Interviewer: The target is an XRE family transcriptional regulator with a cupin sensor, from Algoriphagus: MEHEVIVQISNKIKSIRKEKNLTLQDIADRAGVTKGLISQIENSRTIPSLLVLIQIIQALEVDLDSFFAELSRYSQETKIIVQRKSDYERFEKEPASGYEYFRIFTKKMGQSTIDIVLLEIQPGSTRDFVQTEAFEYKFIISGSVKYVFRDQEIVLNAGDSLLFDGRLEHNPVNEGEVPVQMLVVYFFEQKR

The starting minibinder is: MSEEAEELYEELYELSKSSSDLAKIIYEFVKIYYDALKKGKGDIVTEEDLIKVMKSFLKILKNQ

Backbone model:
Amino acid sequence: MEHEVIVQISNKIKSIRKEKNLTLQDIADRAGVTKGLISQIENSRTIPSLLVLIQIIQALEVDLDSFFAELSRYSQETKIIVQRKSDYERFEKEPASGYEYFRIFTKKMGQSTIDIVLLEIQPGSTRDFVQTEAFEYKFIISGSVKYVFRDQEIVLNAGDSLLFDGRLEHNPVNEGEVPVQMLVVYFFEQKR
Amino acid sequence: MSEEAEELYEELYELSKSSSDLAKIIYEFVKIYYDALKKGKGDIVTEEDLIKVMKSFLKILKNQ
Repeated sequence: MEHEVIVQISNKIKSIRKEKNLTLQDIADRAGVTKGLISQIENSRTIPSLLVLIQIIQALEVDLDSFFAELSRYSQETKIIVQRKSDYERFEKEPASGYEYFRIFTKKMGQSTIDIVLLEIQPGSTRDFVQTEAFEYKFIISGSVKYVFRDQEIVLNAGDSLLFDGRLEHNPVNEGEVPVQMLVVYFFEQKR
Repeated sequence: MSEEAEELYEELYELSKSSSDLAKIIYEFVKIYYDALKKGKGDIVTEEDLIKVMKSFLKILKNQ
């Protein structure tokens, strides 16, 4: 869609200007336009005339070919993230035998931080109730787990999922004879 | 619109069908102003300016 290219161009203009420590007024003076117009263009609020856009790129002292080559590389590199199983990082969440946590990745997305984890629970493992300052999504990959809350218990089998407010006291228990594997997504609120 | 502008635009379109990401993003950029020119939006783009820009992009793409 054409408007997506304009957003990419606007973002690149702003990025180059800041990298070179140039103000909006500096670019406006060089390009022969108002500071207000530069601001509107950088925020994708207007489509500039072709001549004005070329004058802005020239004011940034960047070749037209270099400008567009960088757009094509940047757009590709930010769209796809691959995490290989060999790169998962084991970490200790609680001092509890039989509960093994492997971080897949952590990413800020809008107002939230998303932490994606593989949790493996060995048969017969026990621990106390826990709380986490996050909403938690669980997807059971294999095995059968019992989620214990203060006032109820929920059994989940492979393919089942659960979403809950992690501030509720909870504990996953493996009463079976095989390891439980589950995908866990934590949704942390980052701003206070 | 002139035959020259249409021929340059068509050449950019044909290059955009290649696997070159640069050619694709250049075409998408030019298309915004080509469409504006076809609608008579002379305040956004003149035919003279678009022809100059298309020639510059074609030179860049052909010297790869």

Designer: All structures and binding outcomes here are computed, not measured.

Interviewer: The first design makes the binder replacements F29Y and V45W. F29 rests against target I9, L50, L53 and F68, and V45 against target L50. What happens?

Designer: It is predicted to bind much more weakly, and no reliable pose emerges. A hydroxyl among greasy residues or a bulky tryptophan in the loop could be responsible.

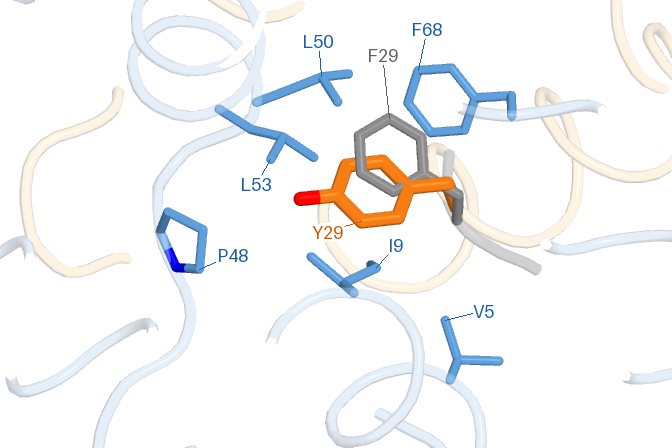
F29Y near target I9, L50, L53 and F68, with the old side chain gray, the new orange and target residues blue. The close-ups each come from a single predicted structure, whose polar contacts are dashed; the text goes by what most predictions agree on, which may be fewer bonds.

Interviewer: Back on the starting design, what about S56M and F57I? S56 grazes target L64, while F57 lies against L64 and F68.

Designer: Predicted binding is weaker. M56 reaches target L64, but I57 has no lasting contact, so the methionine probably cannot make up for the lost ring.

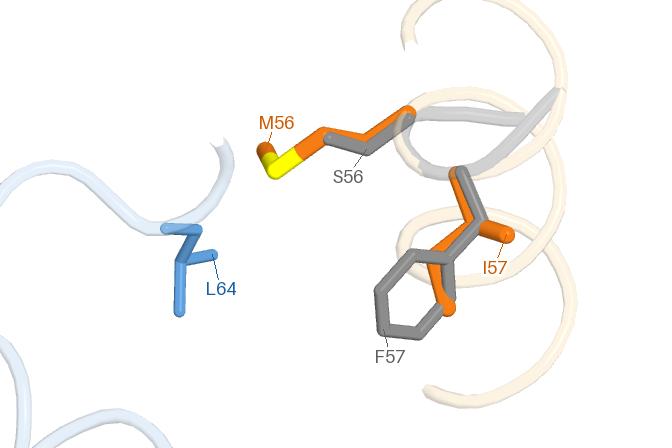
F57I and S56M beside target L64, with the old binder overlaid on the new pose.

Interviewer: And D21P with K31D? In helix 2, D21 hydrogen-bonds to target Q76, and K31 makes no steady contact.

Designer: This is predicted to bind more tightly and becomes the running best. P21 nestles against target Q76, binder I25 gains target V5, and D31 stays off the interface. Proline may steady the start of the helix, though either replacement could contribute.

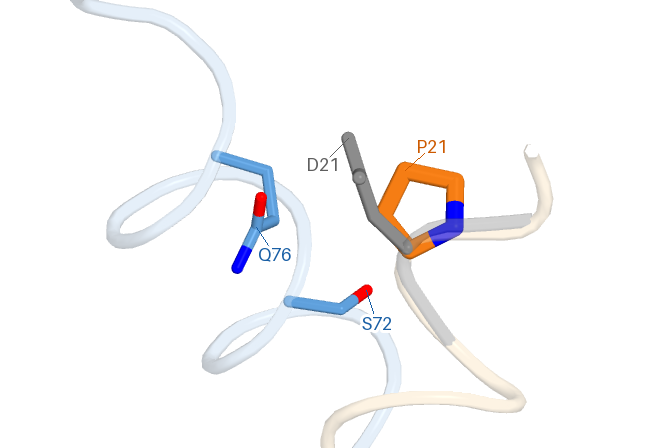
D21P near target S72 and Q76, with the old binder overlaid on the new pose.

Interviewer: From there, F29W and D31N? F29 occupies its hydrophobic patch, and D31 is clear of the target.

Designer: The prediction is much weaker binding. W29 touches the same residues and N31 still has no partner, so contacts don't explain it. Tryptophan may be too large here.

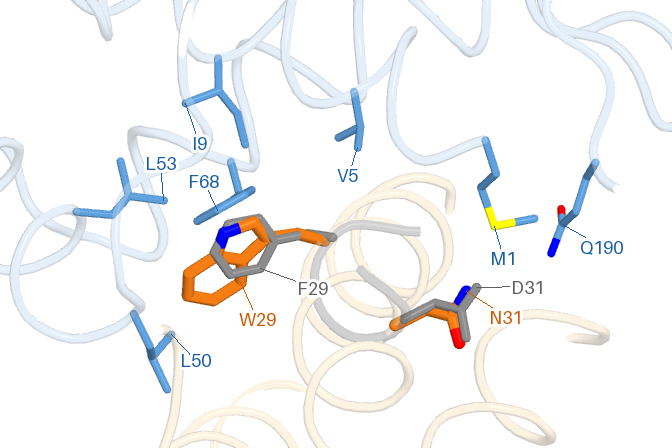
F29W and D31N with target residues including I9, L50, L53 and F68.

Interviewer: How about F29L with I44M? F29 is in that same patch, and loop residue I44 forms a backbone hydrogen bond with target L50.

Designer: The pair is predicted to bind more tightly, and both carry forward. L29 keeps target I9, L53 and F68 but leaves L50. M44 retains the backbone bond and adds target I47. A smaller residue in the patch and a longer one in the loop may both fit better.

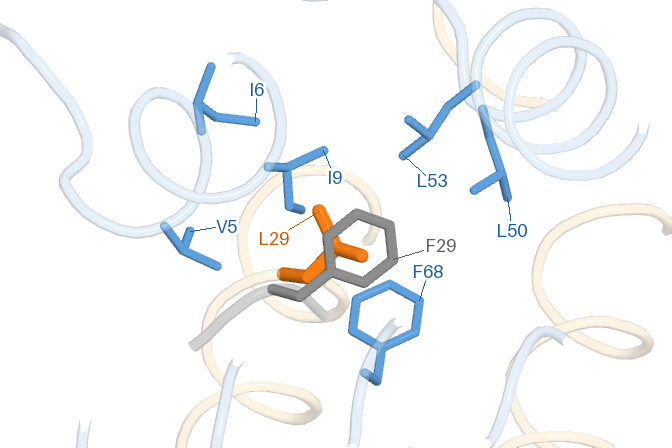
F29L among target I9, L50, L53 and F68.

Interviewer: Next come I25Y and L50I. I25 touches target L71 and S72, and binder L50 meets the target's own L50.

Designer: This design is predicted to bind more weakly. Yet Y25 adds target V5, F68 and S75 and hydrogen-bonds to Q8, while I50 keeps its partner. The contacts give no clear reason for the decline.

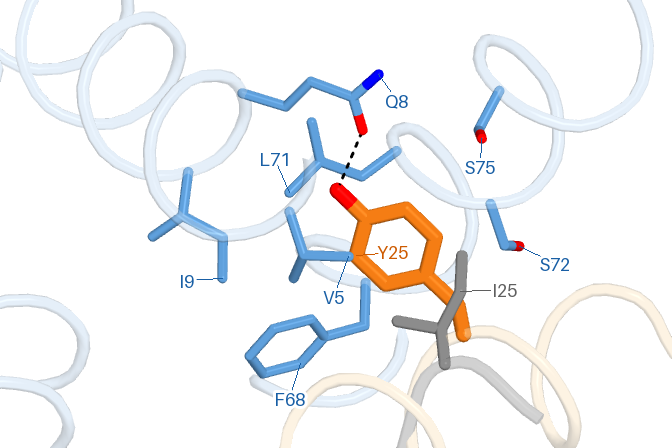
I25Y with target V5, Q8, F68, L71, S72 and S75.

Interviewer: What of A36Y and V53F? A36 has no steady contact, and V53, in helix 3, sits against target L50 and I54.

Designer: Tighter binding is predicted, giving a new running best. F53 trades target I54 for F68 while keeping L50, and Y36 only brushes target I47. The phenyl ring plausibly fills hydrophobic space that valine cannot, although its effect isn't isolated.

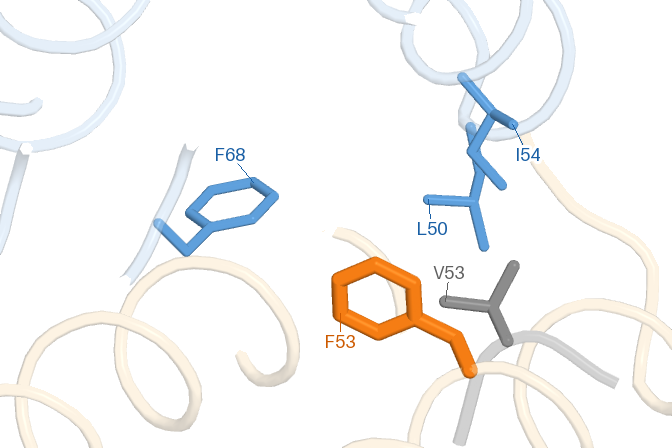
V53F with target L50, I54 and F68.

Interviewer: Then I25K and M44L? I25 lies on target L71 and S72. M44 touches target I47 and S49, besides making its backbone bond.

Designer: Binding is predicted to be far weaker. K25 hydrogen-bonds to target Q8 and S75, but brings charge near hydrophobic residues. L44 keeps only the backbone bond. Either could be costly.

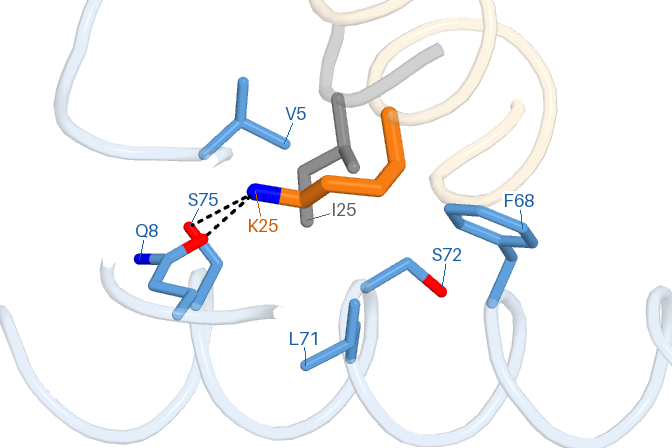
I25K with target V5, Q8, L71, S72 and S75.

Interviewer: Suppose we take I26Y and F53H. Both old residues touch target F68, and F53 also meets target L50.

Designer: That is predicted to bind more weakly. Y26 holds target F68, but H53 shifts from it to I54, and binder F57 loses target L64 and D65. Polar histidine probably suits this greasy surface less well.

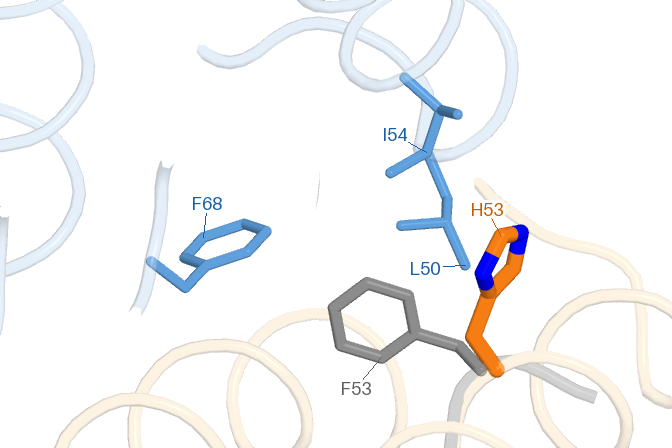
F53H with target L50, I54 and F68.

Interviewer: And P21T with Y33Q? P21 rests on target S72 and Q76. Y33 hydrogen-bonds to the backbone of target P48 and lies against S49 and L50.

Designer: Predicted binding weakens sharply, with no trustworthy pose. Losing the proline's rigidity or the tyrosine's anchoring might explain it.

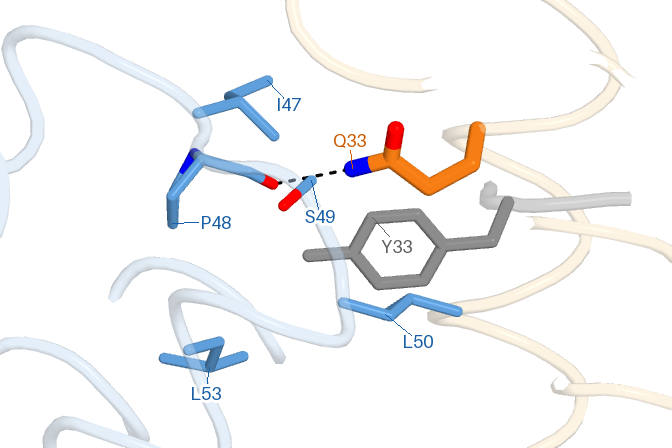
Y33Q near target P48, S49 and L50.

Interviewer: What about Y36R with F53H? Y36 skims target I47, and F53 bridges target L50 and F68.

Designer: It is predicted to bind much more weakly. R36 still only skims target I47, while H53 again misses F68 and binder F57 loses the same partners. The recurring pattern points to histidine, and arginine may add to the cost.

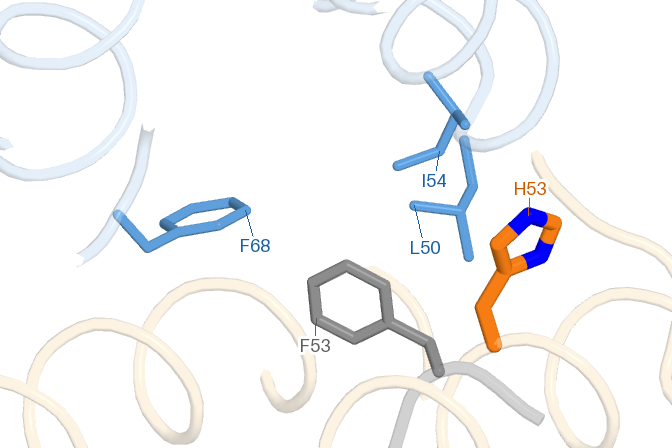
F53H beside target L50, I54 and F68.

Interviewer: Consider V45W and D49I. V45 leans on target L50, and D49 lightly touches target L50 and L51.

Designer: Much weaker binding is expected. I49 settles against both leucines, but W45 loses steady contact and binder M44 slips off target I47 and S49. Tryptophan probably distorts the loop, which would also fit the first design.

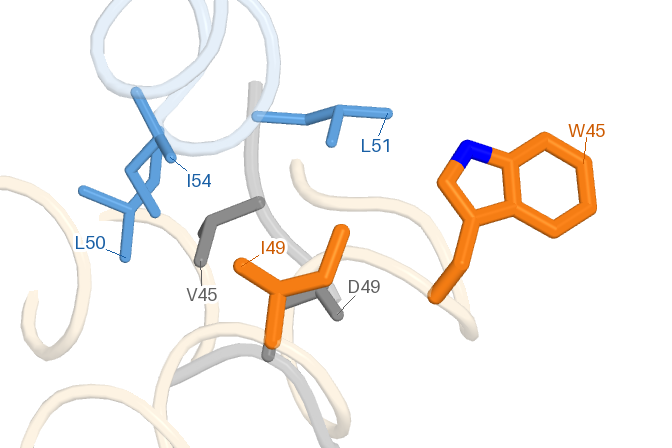
D49I and V45W near target L50, L51 and I54.

Interviewer: How do D35N and L50M fare? D35 has no steady partner, and binder L50 now just grazes target L50.

Designer: They are predicted to weaken binding. N35 stays unengaged and M50 presses closer to target L50, but binder I26 and F53 both lose target F68. Methionine may nudge the helices out of place.

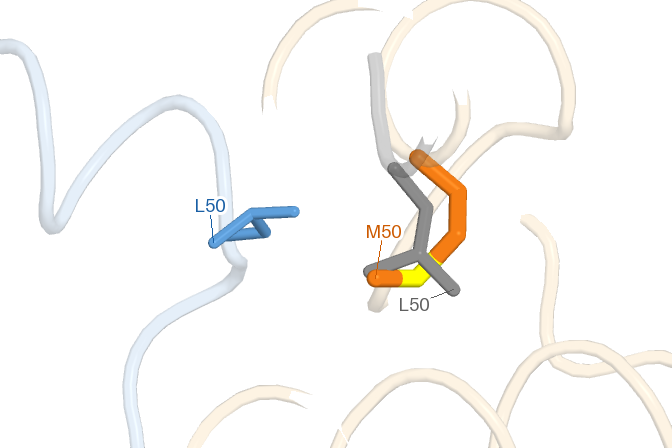
L50M beside target L50.

Interviewer: And E28D with D49E? E28 touches target V5 and forms a salt bridge with K108. D49 skims target L50 and L51.

Designer: Predicted binding is about the same, so the running best stays. Both acids preserve their contacts, including the salt bridge, suggesting some tolerance for length.

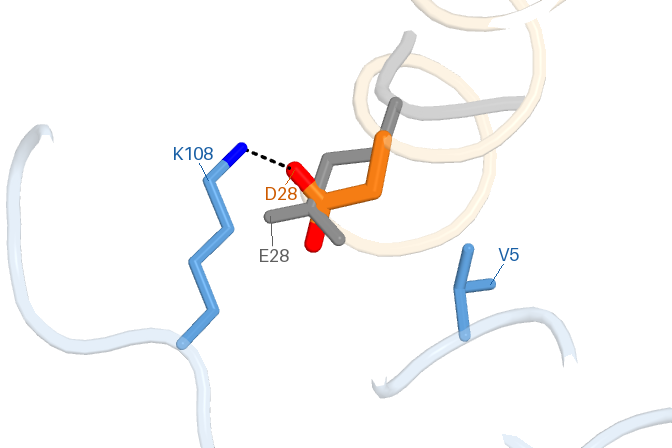
E28D with target V5 and K108.

Interviewer: What happens with Y33D and I60V? Y33 bonds to target P48 and touches S49 and L50, while I60 rests on target D65.

Designer: The design is predicted to bind far more weakly, in a different pose. D33 retains only target L50, while V60 meets target D65, F68 and A69. Short, charged aspartate probably cannot anchor the helix as tyrosine does.

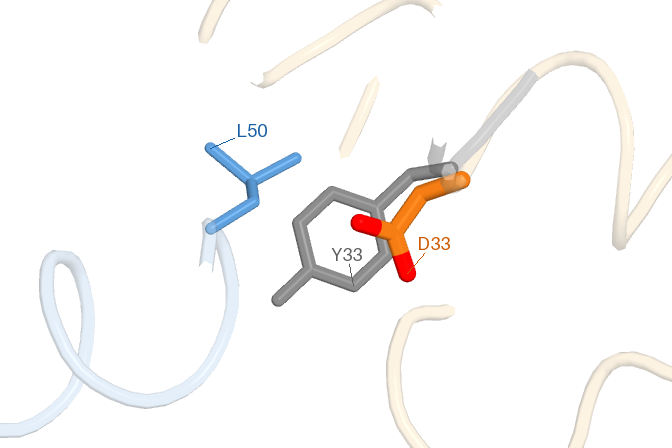
Y33D near target L50, with the old binder overlaid on the new pose.

Interviewer: And Y33F with F53L? Y33 has that bond to target P48, and F53 spans target L50 and F68.

Designer: Here the prediction is much weaker binding. F33 still touches target S49 and L50 but lacks the hydroxyl for the hydrogen bond, and L53 falls short of target F68. Both losses may matter.

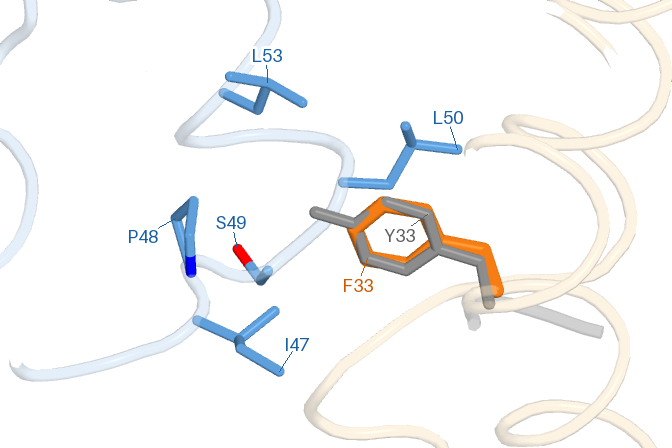
Y33F with target P48, S49 and L50.

Interviewer: What about D49E and L50N? Both old residues graze target L50, and D49 also grazes L51.

Designer: This is predicted to bind more weakly. The light contacts persist, but binder I26 and F53 lose target F68. Since D49E appeared tolerated earlier, asparagine is the likelier cause, perhaps by loosening the binder's own packing.

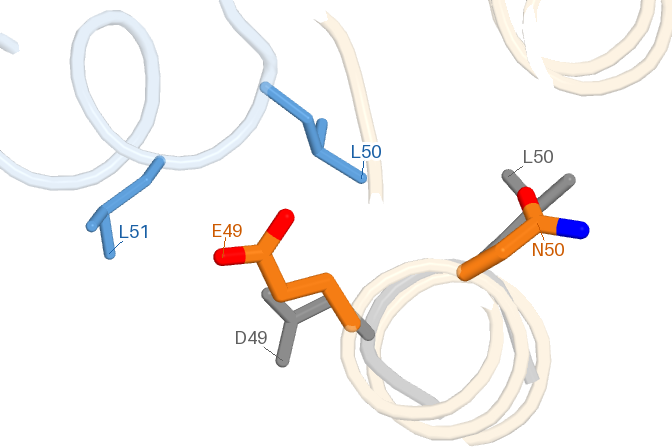
D49E and L50N near target L50 and L51.

Interviewer: Which design is best overall?

Designer: The one carrying D21P, F29L, K31D, A36Y, I44M and V53F, predicted to bind much more tightly than the start: MSEEAEELYEELYELSKSSSPLAKIIYELVDIYYDYLKKGKGDMVTEEDLIKFMKSFLKILKNQ

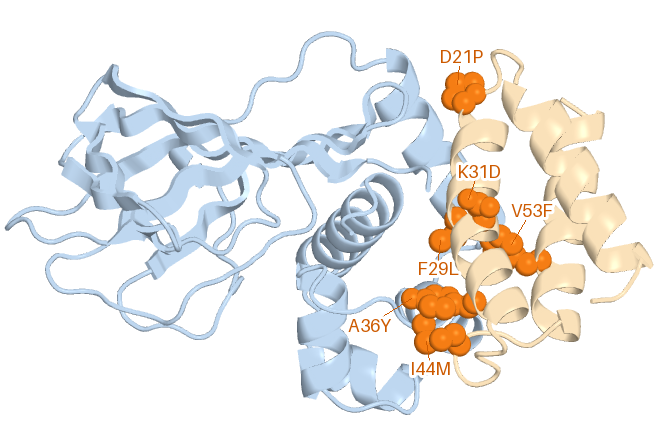
The final complex, with the target pale blue, the binder pale orange and replaced side chains as orange spheres.

Interviewer: What does this target want from a binder?

Designer: The predictions favor well-fitted hydrophobic coverage of target I9, L50, L53, L64 and F68. On the binder, that means leucine at 29 and phenylalanine at 53 and 57, supported by L22, I25 and I26. They also favor tyrosine at 33 for the bond to target P48, methionine at 44 and compact valine at 45, leucine at 50, proline at 21, and an acid at 28 facing target K108.

Because replacements came in pairs, these preferences are inferences. They argue against large rings at 29 or 45, polar or charged residues at 25 or 53, losing the hydroxyl at 33, and assuming that extra contacts mean a better design.